# Editing an antibody Fv against a BON domain protein

The binder covers a surface made of two helical stretches and nearby loops on its target, a BON domain-containing protein from Nitrogeniibacter. Acidic and basic side chains lie there among threonines, histidines and a few nonpolar residues.

Target sequence: MNTRLAYAAVLVTTAAAFGLARPVSAGDAGSFYRMAMSEAAADAAIKGKVEAVLAMERTLHGTDILVDVKGGVILLSGEVDTAGQRDKAGRLASGVEGVKKVMNELMVGEHG

Starting Fv: VH: DVQLKQSGPGLVQPSQSLSITCTVSGFSLTSHQVHWVRQSPGKGLEWLGVILFDGSTRYNAAFISRLTISKDNSKSQVFFKMNSLQANDTGIYYCGRESKRLYIDYWGQGTSVTVSS VL: DIQMTQTTSSLSASLGDRVTISCRASQDISGDLNWYQQKPDGTVKLLIYYTSKLYSGVPSRFSGSGSGTDYSLTISNLEQEDIATYFCQQFYDDPWTFGGGTKLEIK

Computed backbone of the complex, before any changes:
């Protein structure tokens, strides 16, 4: 979705850059793409920040945590070794700018 | 058999550097982490830092300005260097193995360090 | 930093007794706690990891329990070889921190 929206936005911008005799009239299409790209870009930025924060935390090193984002809602899934790791991952994710809610579905492994 | 054998001096003059080599056997430094912990009369057991399987390091902030941990995977050796020792750095220094499970299951024998006045 | 407190620094008991050693964290550590044994000669061994899991080769008379901020190590049926100092250690956050230790003596 982002690639198609970004491509479409580039095409509209390129057409406007040529300065044709008639002003660009991409109002409705441009407004739609702007709104869609804004939401997708925000979720992608949040996902990247959450992933970076989790990757930088040494005590989560070696865990298999998956991050999904939609509308500022984070889903954490995968497996960790301890309840402390699950709790920490949730707290770190919730501290990222733009996060509205964290759904922490990490499972604690039965390994000793 | 897993072993961590420590070298290094027992007596260090103030302002000098402490160097300890931890030679490991029975496991690979590319699959395990090595921690450093010291024991002193004034502060008990203190975690100093860790070198991870990938060679990255983390240090206790209290020591980061004067502590360096490094390793040679092919020689199975971990190197500990701490600069600017003072009397309160007197204690027993240990290296210890972690298998990414967040516990130290094997410890070196310890290196007794005395910083003379 | 998370402070770990073992209020009992020294404990004396008889062979065959049951002993409980307490450890308190300055904040909730979600069970991220290990126990170590240090013998008089300085040898250190892991006893219990993740609050209550017995490490391989450790006698079953050792057990651990707790949650939140309060944790304990229990040694049942004390034996002469249990003369040691026992340390709790949190791994919830860096820096890892240890309790002050509890020295166990057998009278």
């Amino acid at each position: 979705m982002n690639t198609r929206l970004a491509y479409a936005a580039v095409l509209v911008t390129t057409a406007a850059a040529f300065g044709l005799a008639r002003p660009v009239s991409a109002g409705d299409a441009g407004s739609f793409y702007r709104m869609a790209m804004s939401e997708a870009a925000a979720d992608a930025a949040i996902k990247g920040k959450v992933e970076a924060v989790l990757a930088m935390e040494r005590t989560l090193h070696g865990t298999d945590i998956l991050v999904d984002v939609k509308g500022g809602v984070i889903l954490l899934s995968g497996e960790v070794d301890t309840a402390g790791q699950r709790d920490k991952a949730g707290r770190l994710a919730s501290g990222v700018e733009g996060v509205k809610k964290v759904m922490n579905e990490l499972m604690v492994g039965e390994h000793g | 058999d897993v072993q961590l054998k420590q070298s290094g001096p027992g007596l260090v003059q103030p302002s000098q550097s402490l160097s300890i080599t931890c030679t490991v056997s029975g496991f690979s430094l590319t699959s395990h982490q090595v921690h450093w912990v010291r024991q002193s009369p004034g502060k008990g057991l203190e975690w100093l830092g860790v070198i991870l399987f990938d060679g990255s390091t983390r240090y206790n902030a209290a020591f980061i300005s004067r502590l360096t941990i490094s390793k040679d995977n092919s020689k199975s050796q971990v190197f500990f260097k701490m600069n600017s020792l003072q009397a309160n750095d007197t204690g027993i220094y240990y290296c210890g193995r972690e298998s990414k499970r967040l516990y130290i299951d094997y410890w070196g024998q310890g290196t007794s360090v005395t910083v003379s006045s | 930093d998370i402070q770990m407190t073992q209020t009992t620094s020294s404990l004396s008991a008889s062979l065959g007794d049951r002993v409980t050693i307490s450890c308190r964290a300055s904040q909730d550590i979600s069970g991220d706690l290990n126990w170590y044994q240090q013998k008089p000669d300085g040898t250190v061994k892991l006893l219990i990891y993740y609050t209550s899991k017995l490490y391989s080769g450790v006698p079953s008379r050792f057990s651990g329990s707790g949650s939140g901020t309060d944790y304990s190590l229990t040694i049942s049926n004390l034996e002469q070889e249990d003369i040691a100092t026992y340390f709790c250690q949190q791994f919830y956050d860096d820096p890892w921190t240890f309790g002050g230790g509890t020295k166990l003596e057998i009278k």

All structures and effects on binding described here come from a computer model, and none was measured in a laboratory. Residues are numbered sequentially along each chain, without an antibody numbering scheme. Each mutant is built from and compared with the reference, the best design so far.

## Heavy-chain R58W

What happens when tryptophan replaces this CDR-H2 arginine?

Prediction: The edit is advantageous and is carried forward. The old arginine lies against target R58, whereas tryptophan covers both target M56 and R58. A broad, neutral ring plausibly suits these neighbours better than a second positive charge does.

Elsewhere, heavy-chain D54 gains a hydrogen bond to target H61. Target R58 gains packing from light-chain D94, but loses its contact with heavy-chain L52 and its salt bridge to heavy-chain E98.

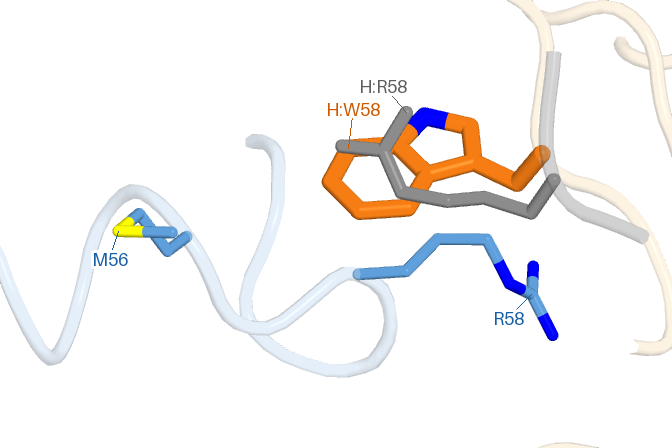
Heavy-chain R58W, with the old side chain in gray, the new one in orange, and target M56 and R58 in blue. Dashes in these pictures mark polar contacts in a single prediction; the text goes by what most predictions agree on, which may be fewer bonds.

## Light-chain S30H

How does histidine fare in place of this CDR-L1 serine?

Prediction: The model finds it advantageous, and the mutant becomes the reference. Going into this edit, serine only grazes target A83, G84 and D87. Histidine rests against target G84 and D87 and hydrogen-bonds to the latter, suggesting that a larger polar side chain spans the gap to this helix better.

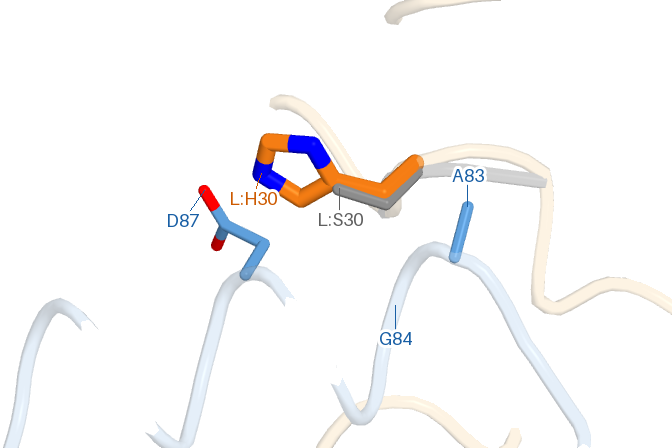
Light-chain S30H beside target A83, G84 and D87.

## Heavy-chain S56H + light-chain D94T

What follows from histidine in CDR-H2 together with threonine in CDR-L3?

Prediction: The pair is severely damaging and is dropped. In the reference, heavy-chain S56 just brushes target H61, while light-chain D94 lies against target R58 and forms a salt bridge with it. The model cannot place the mutant reliably. Lost charge pairing or added bulk could be responsible, but the two edits cannot be separated.

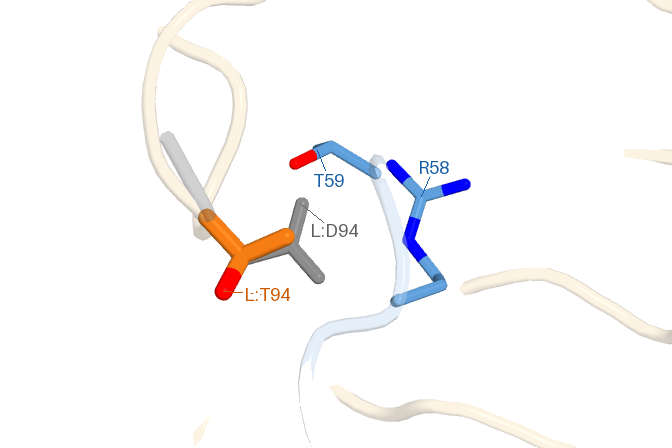
Light-chain D94T near target R58 and T59, with the mutant laid onto the reference pose.

## Heavy-chain R101N

What does exchanging this CDR-H3 arginine for asparagine do?

Prediction: The exchange is strongly damaging, so arginine stays. It both packs against and hydrogen-bonds to target H111, whereas asparagine finds no lasting partner. The shorter side chain probably cannot reach this end of the target.

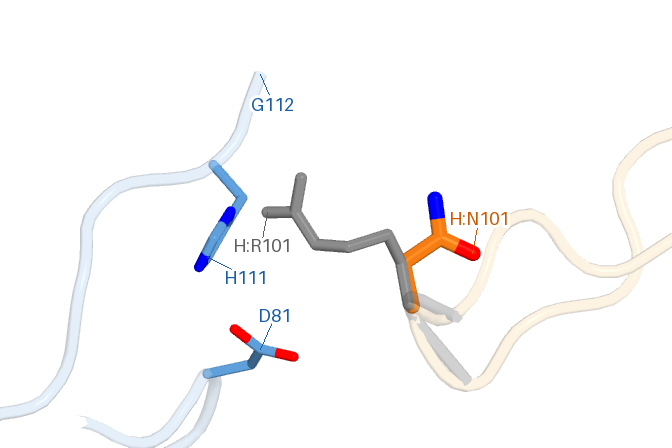
Heavy-chain R101N with target D81, H111 and G112.

## Light-chain D32A

What if this CDR-L1 aspartate becomes alanine?

Prediction: Alanine is highly damaging, and the reference stands. Aspartate hydrogen-bonds to target T82, but alanine has no side-chain acceptor and makes no stable contact. The bond from heavy-chain D54 to target H61 also disappears, so the effect may spread across the interface.

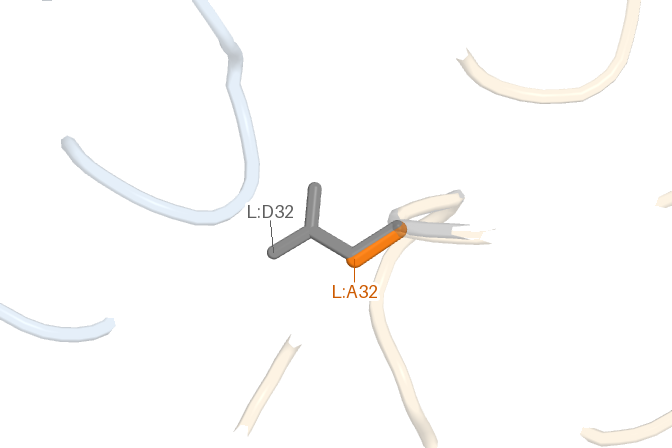
Light-chain D32A, with the old binder laid onto the new pose and no target residue close enough to draw.

## Heavy-chain Q33H + light-chain W96E

How do histidine in CDR-H1 and glutamate in CDR-L3 fare together?

Prediction: The combination is advantageous, and both edits enter the reference. Light-chain W96 packs against target R58, and the glutamate replaces that contact with a salt bridge. Heavy-chain L102 also gains packing against target T59.

Heavy-chain position 33 has no consistent target contact before or after. The new charge pair is therefore a tempting explanation, but neither edit is tested alone.

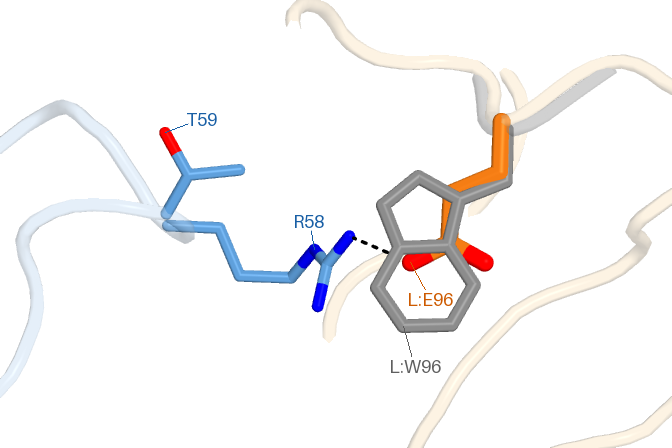
Light-chain W96E beside target R58 and T59.

## Light-chain D93S

What is the effect of serine at this CDR-L3 position?

Prediction: The effect is very damaging, and aspartate is retained. It sits near the like charge of target E57 but forms a salt bridge with target K88, which serine hardly reaches. The attraction apparently outweighs the repulsion, a reminder to check all of a charge's neighbours before removing it.

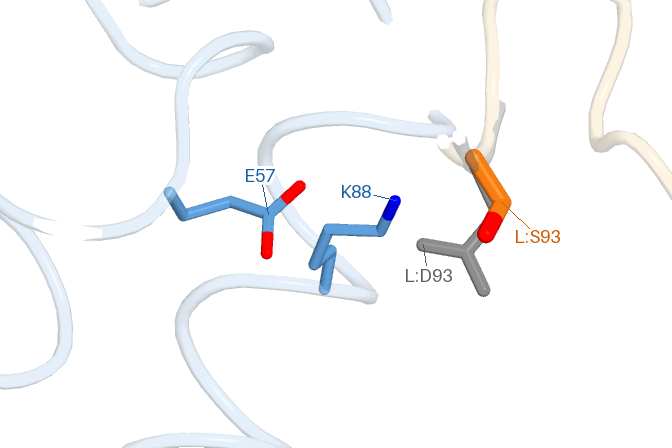
Light-chain D93S with target E57 and K88.

## Light-chain D32T

How does threonine compare with aspartate here in CDR-L1?

Prediction: Threonine is strongly damaging and is not kept. The hydrogen bond to target T82 gives way to glancing contact with target T82 and G84, and light-chain F91 loses its packing against that same T82. A hydroxyl can form hydrogen bonds, but seems a poor substitute for the carboxylate's reach or charge.

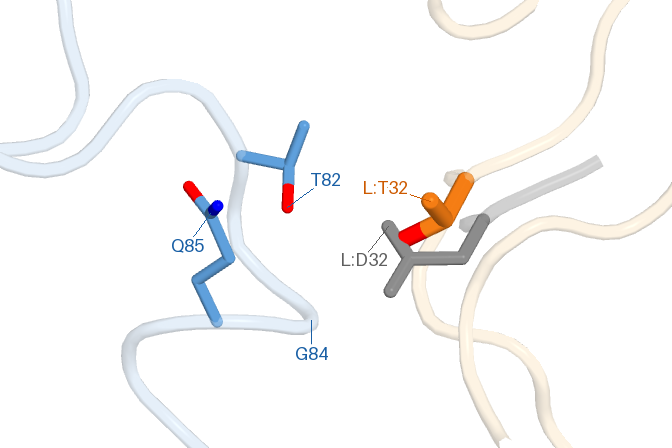
Light-chain D32T near target T82, G84 and Q85.

## Heavy-chain W58R + light-chain H30A

What happens with arginine back in CDR-H2 and alanine in CDR-L1?

Prediction: This mutant is severely damaging, leaving the reference unchanged. Heavy-chain W58 spans target M56, E57 and R58, while arginine contacts only the last. Light-chain A30 skims target A83 and G84 and lacks histidine's bond to target D87.

Heavy-chain F53 gains packing against target H61, apparently too little to compensate. Both edited positions lose contacts, and their shares of the damage are unknown.

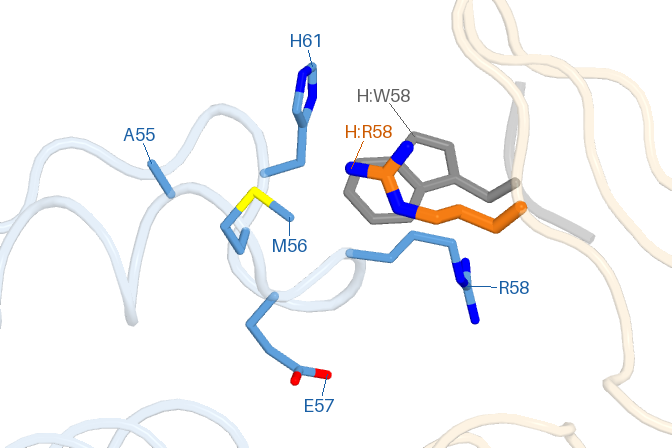
Heavy-chain W58R with target A55, M56, E57, R58 and H61.

## Light-chain Y92S

What does serine do in place of this CDR-L3 tyrosine?

Prediction: It is highly damaging, so tyrosine remains. The backbone hydrogen bond to target K88 survives, but the packing against target G84 and K88 is gone. Light-chain H30 also leaves target G84 and D87 for target R91. The ring probably both covers the helix and helps position the histidine.

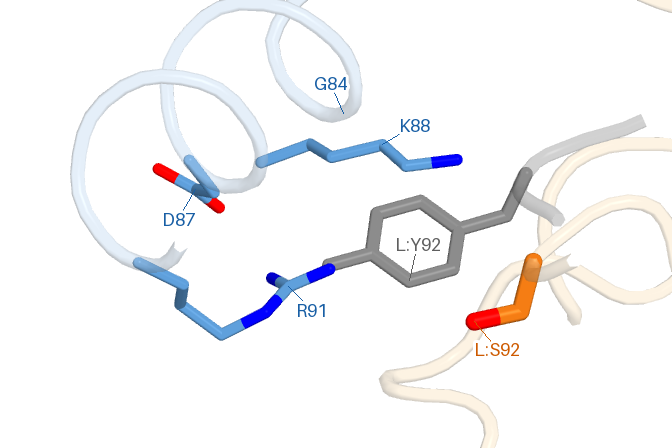
Light-chain Y92S beside target G84, D87, K88 and R91.

## Heavy-chain W58A + L102N

What comes of pairing alanine in CDR-H2 with asparagine in CDR-H3?

Prediction: Together they are damaging, and neither is adopted. Alanine gives up tryptophan's contacts with target M56, E57 and R58. Leucine packs against target T59 and Q85, while asparagine keeps only T59 and adds a hydrogen bond to its backbone.

Heavy-chain L52 moves from target H61 to target R58. New hydrogen bonds join the backbones of light-chain H30 and target G84, and link light-chain Y50 to target D81. Meanwhile, heavy-chain D54 loses target H61 and light-chain F91 loses target T82. The net cost cannot be assigned to either edit.

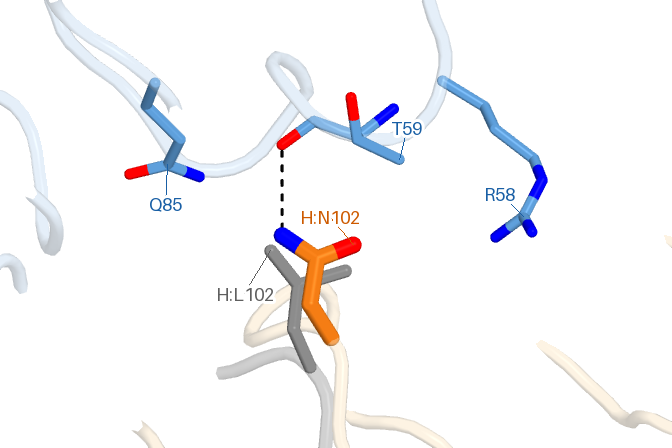
Heavy-chain L102N near target R58, T59 and Q85.

## Heavy-chain W58K + light-chain K53R

How does the design respond to lysine in CDR-H2 and arginine in CDR-L2?

Prediction: The pair is damaging and is set aside. Of tryptophan's partners, heavy-chain K58 keeps only target R58, and heavy-chain D54 loses its bond to target H61. Light-chain position 53 stays peripheral, brushing target G112 before and target G109, E110 and H111 after. Losing the ring is a plausible cause, though it is not isolated here.

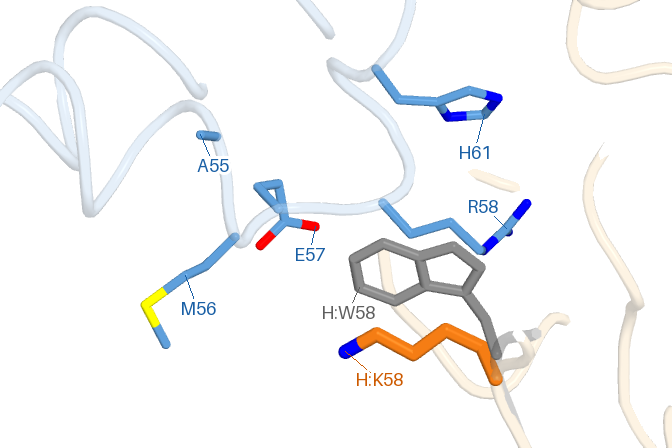
Heavy-chain W58K with target A55, M56, E57, R58 and H61.

## Light-chain D32G + D93T

What if these CDR-L1 and CDR-L3 aspartates become glycine and threonine?

Prediction: The double edit is severely damaging, and both aspartates stay. In the reference, they supply the hydrogen bond to target T82 and the salt bridge to target K88. The mutant has no trustworthy placement from which to read contacts, but its outcome agrees with the single edits at these positions.

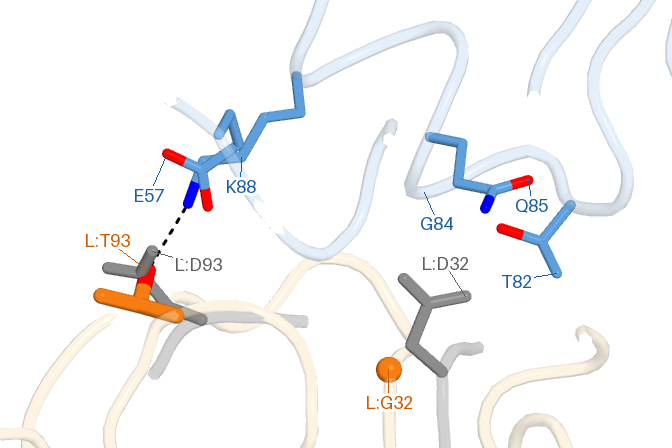
Light-chain D32G + D93T with target E57, T82, G84, Q85 and K88.

## Light-chain D32H

What changes when histidine takes this CDR-L1 position?

Prediction: Histidine is strongly damaging and is discarded. It leans on target G84 instead of bonding to target T82, and the binder shifts. Light-chain H30 trades target G84 and D87 for packing and a hydrogen bond with target R91, while heavy-chain R101 meets target T82. These new contacts seem to reflect a displaced binder more than a better fit.

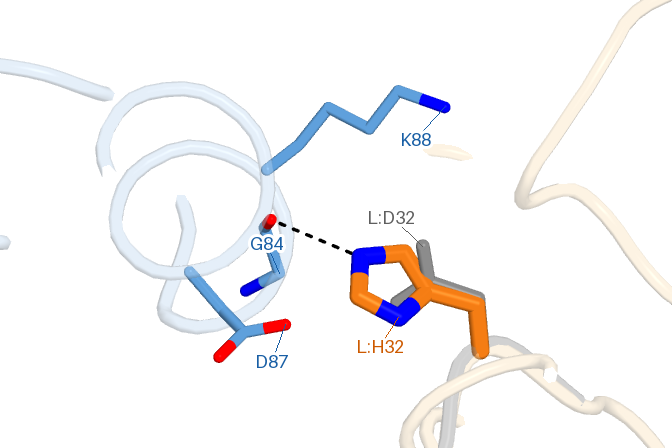
Light-chain D32H near target G84, D87 and K88, with the old binder laid onto the new pose.

## Light-chain Y50N

How does asparagine compare with this CDR-L2 tyrosine?

Prediction: The edit is damaging, so the reference holds. Tyrosine lies against target T82 and H111. Asparagine instead hydrogen-bonds to the backbone of target G112, and light-chain H30 loses its packing against target G84. The new bond appears to be worth less than the ring's coverage.

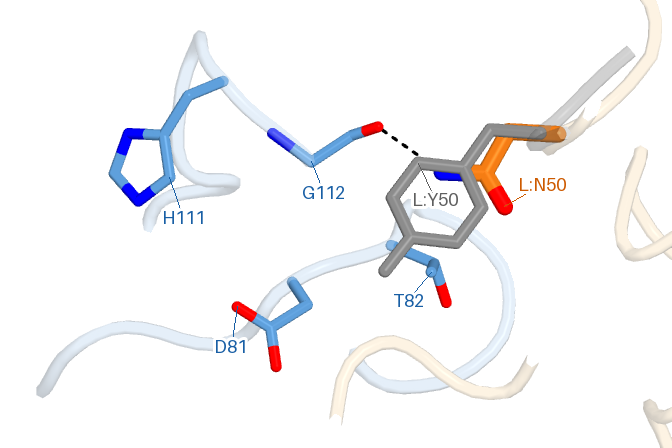
Light-chain Y50N beside target D81, T82, H111 and G112.

## Light-chain D93H

What results from histidine in place of this CDR-L3 aspartate?

Prediction: The result is very damaging, and the edit is not kept. Histidine makes only faint contact with target E57 and K88, so the salt bridge is lost. Light-chain H30 also stops packing against target D87. Since small serine and larger histidine both fare badly, the negative charge is probably what matters.

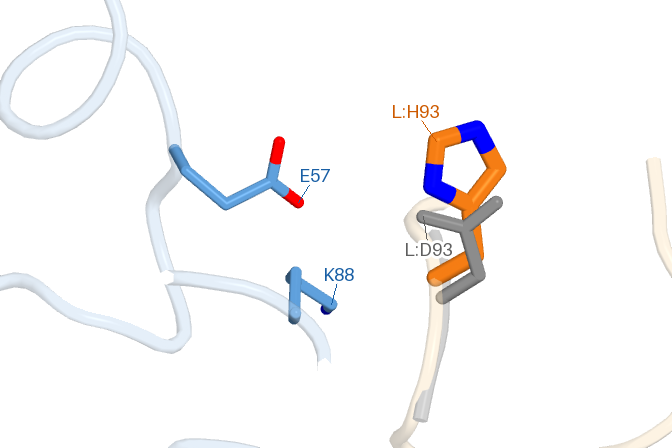
Light-chain D93H with target E57 and K88.

## Heavy-chain L102T

What happens when threonine replaces this CDR-H3 leucine?

Prediction: Threonine is highly damaging, and leucine stays. Packing against target T59 and Q85 dwindles to a light touch on Q85. The earlier mutant carrying asparagine here still reaches target T59 and suffers less, despite its second edit. Reach and shape may therefore matter more than hydrophobicity alone.

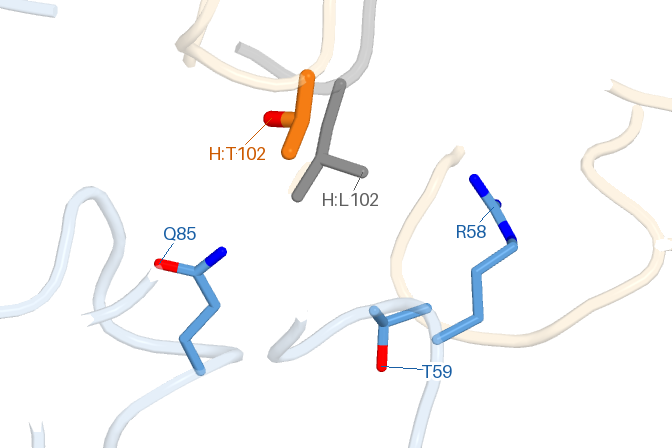
Heavy-chain L102T near target R58, T59 and Q85.

## The final design

The best design carries heavy-chain Q33H + R58W and light-chain S30H + W96E. This set of edits is predicted to be strongly advantageous over the start, and the interface is modelled with confidence.

Final Fv: VH: DVQLKQSGPGLVQPSQSLSITCTVSGFSLTSHHVHWVRQSPGKGLEWLGVILFDGSTWYNAAFISRLTISKDNSKSQVFFKMNSLQANDTGIYYCGRESKRLYIDYWGQGTSVTVSS VL: DIQMTQTTSSLSASLGDRVTISCRASQDIHGDLNWYQQKPDGTVKLLIYYTSKLYSGVPSRFSGSGSGTDYSLTISNLEQEDIATYFCQQFYDDPETFGGGTKLEIK

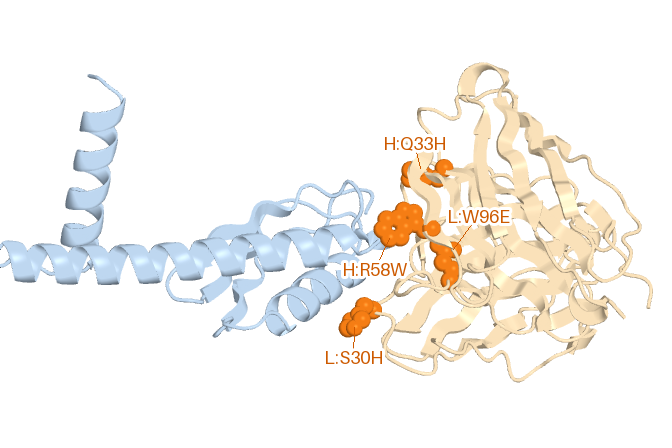
The whole final complex, with the target in pale blue, the binder in pale orange and side chains that differ from the start as orange spheres.

## What this target wants from a binder

Around target R58, the predictions favor a broad aromatic side chain together with acidic partners. Heavy-chain W58 covers target M56 through R58, while light-chain D94 and E96 supply salt bridges, although those two positions are edited only in double mutants. Heavy-chain V50 also meets target R58, and heavy-chain L52 and D54 meet target H61, but their preferences are untested.

Along target T82 through K88, the model favors aspartates at light-chain positions 32 and 93, facing target T82 and K88 respectively. It also prefers histidine at light-chain position 30, reaching target D87, and tyrosine at light-chain position 92, lying on the helix. Toward target H111, it favors the ring of light-chain Y50 and the long side chain of heavy-chain R101. Heavy-chain position 102 does best with leucine, which reaches both target T59 and Q85.

The predictions argue against neutralizing light-chain D32 or D93, replacing the tyrosines with small polar residues, shortening heavy-chain R101 or L102, and placing a positive charge at heavy-chain position 58. They also caution against trading broad packing for an isolated hydrogen bond.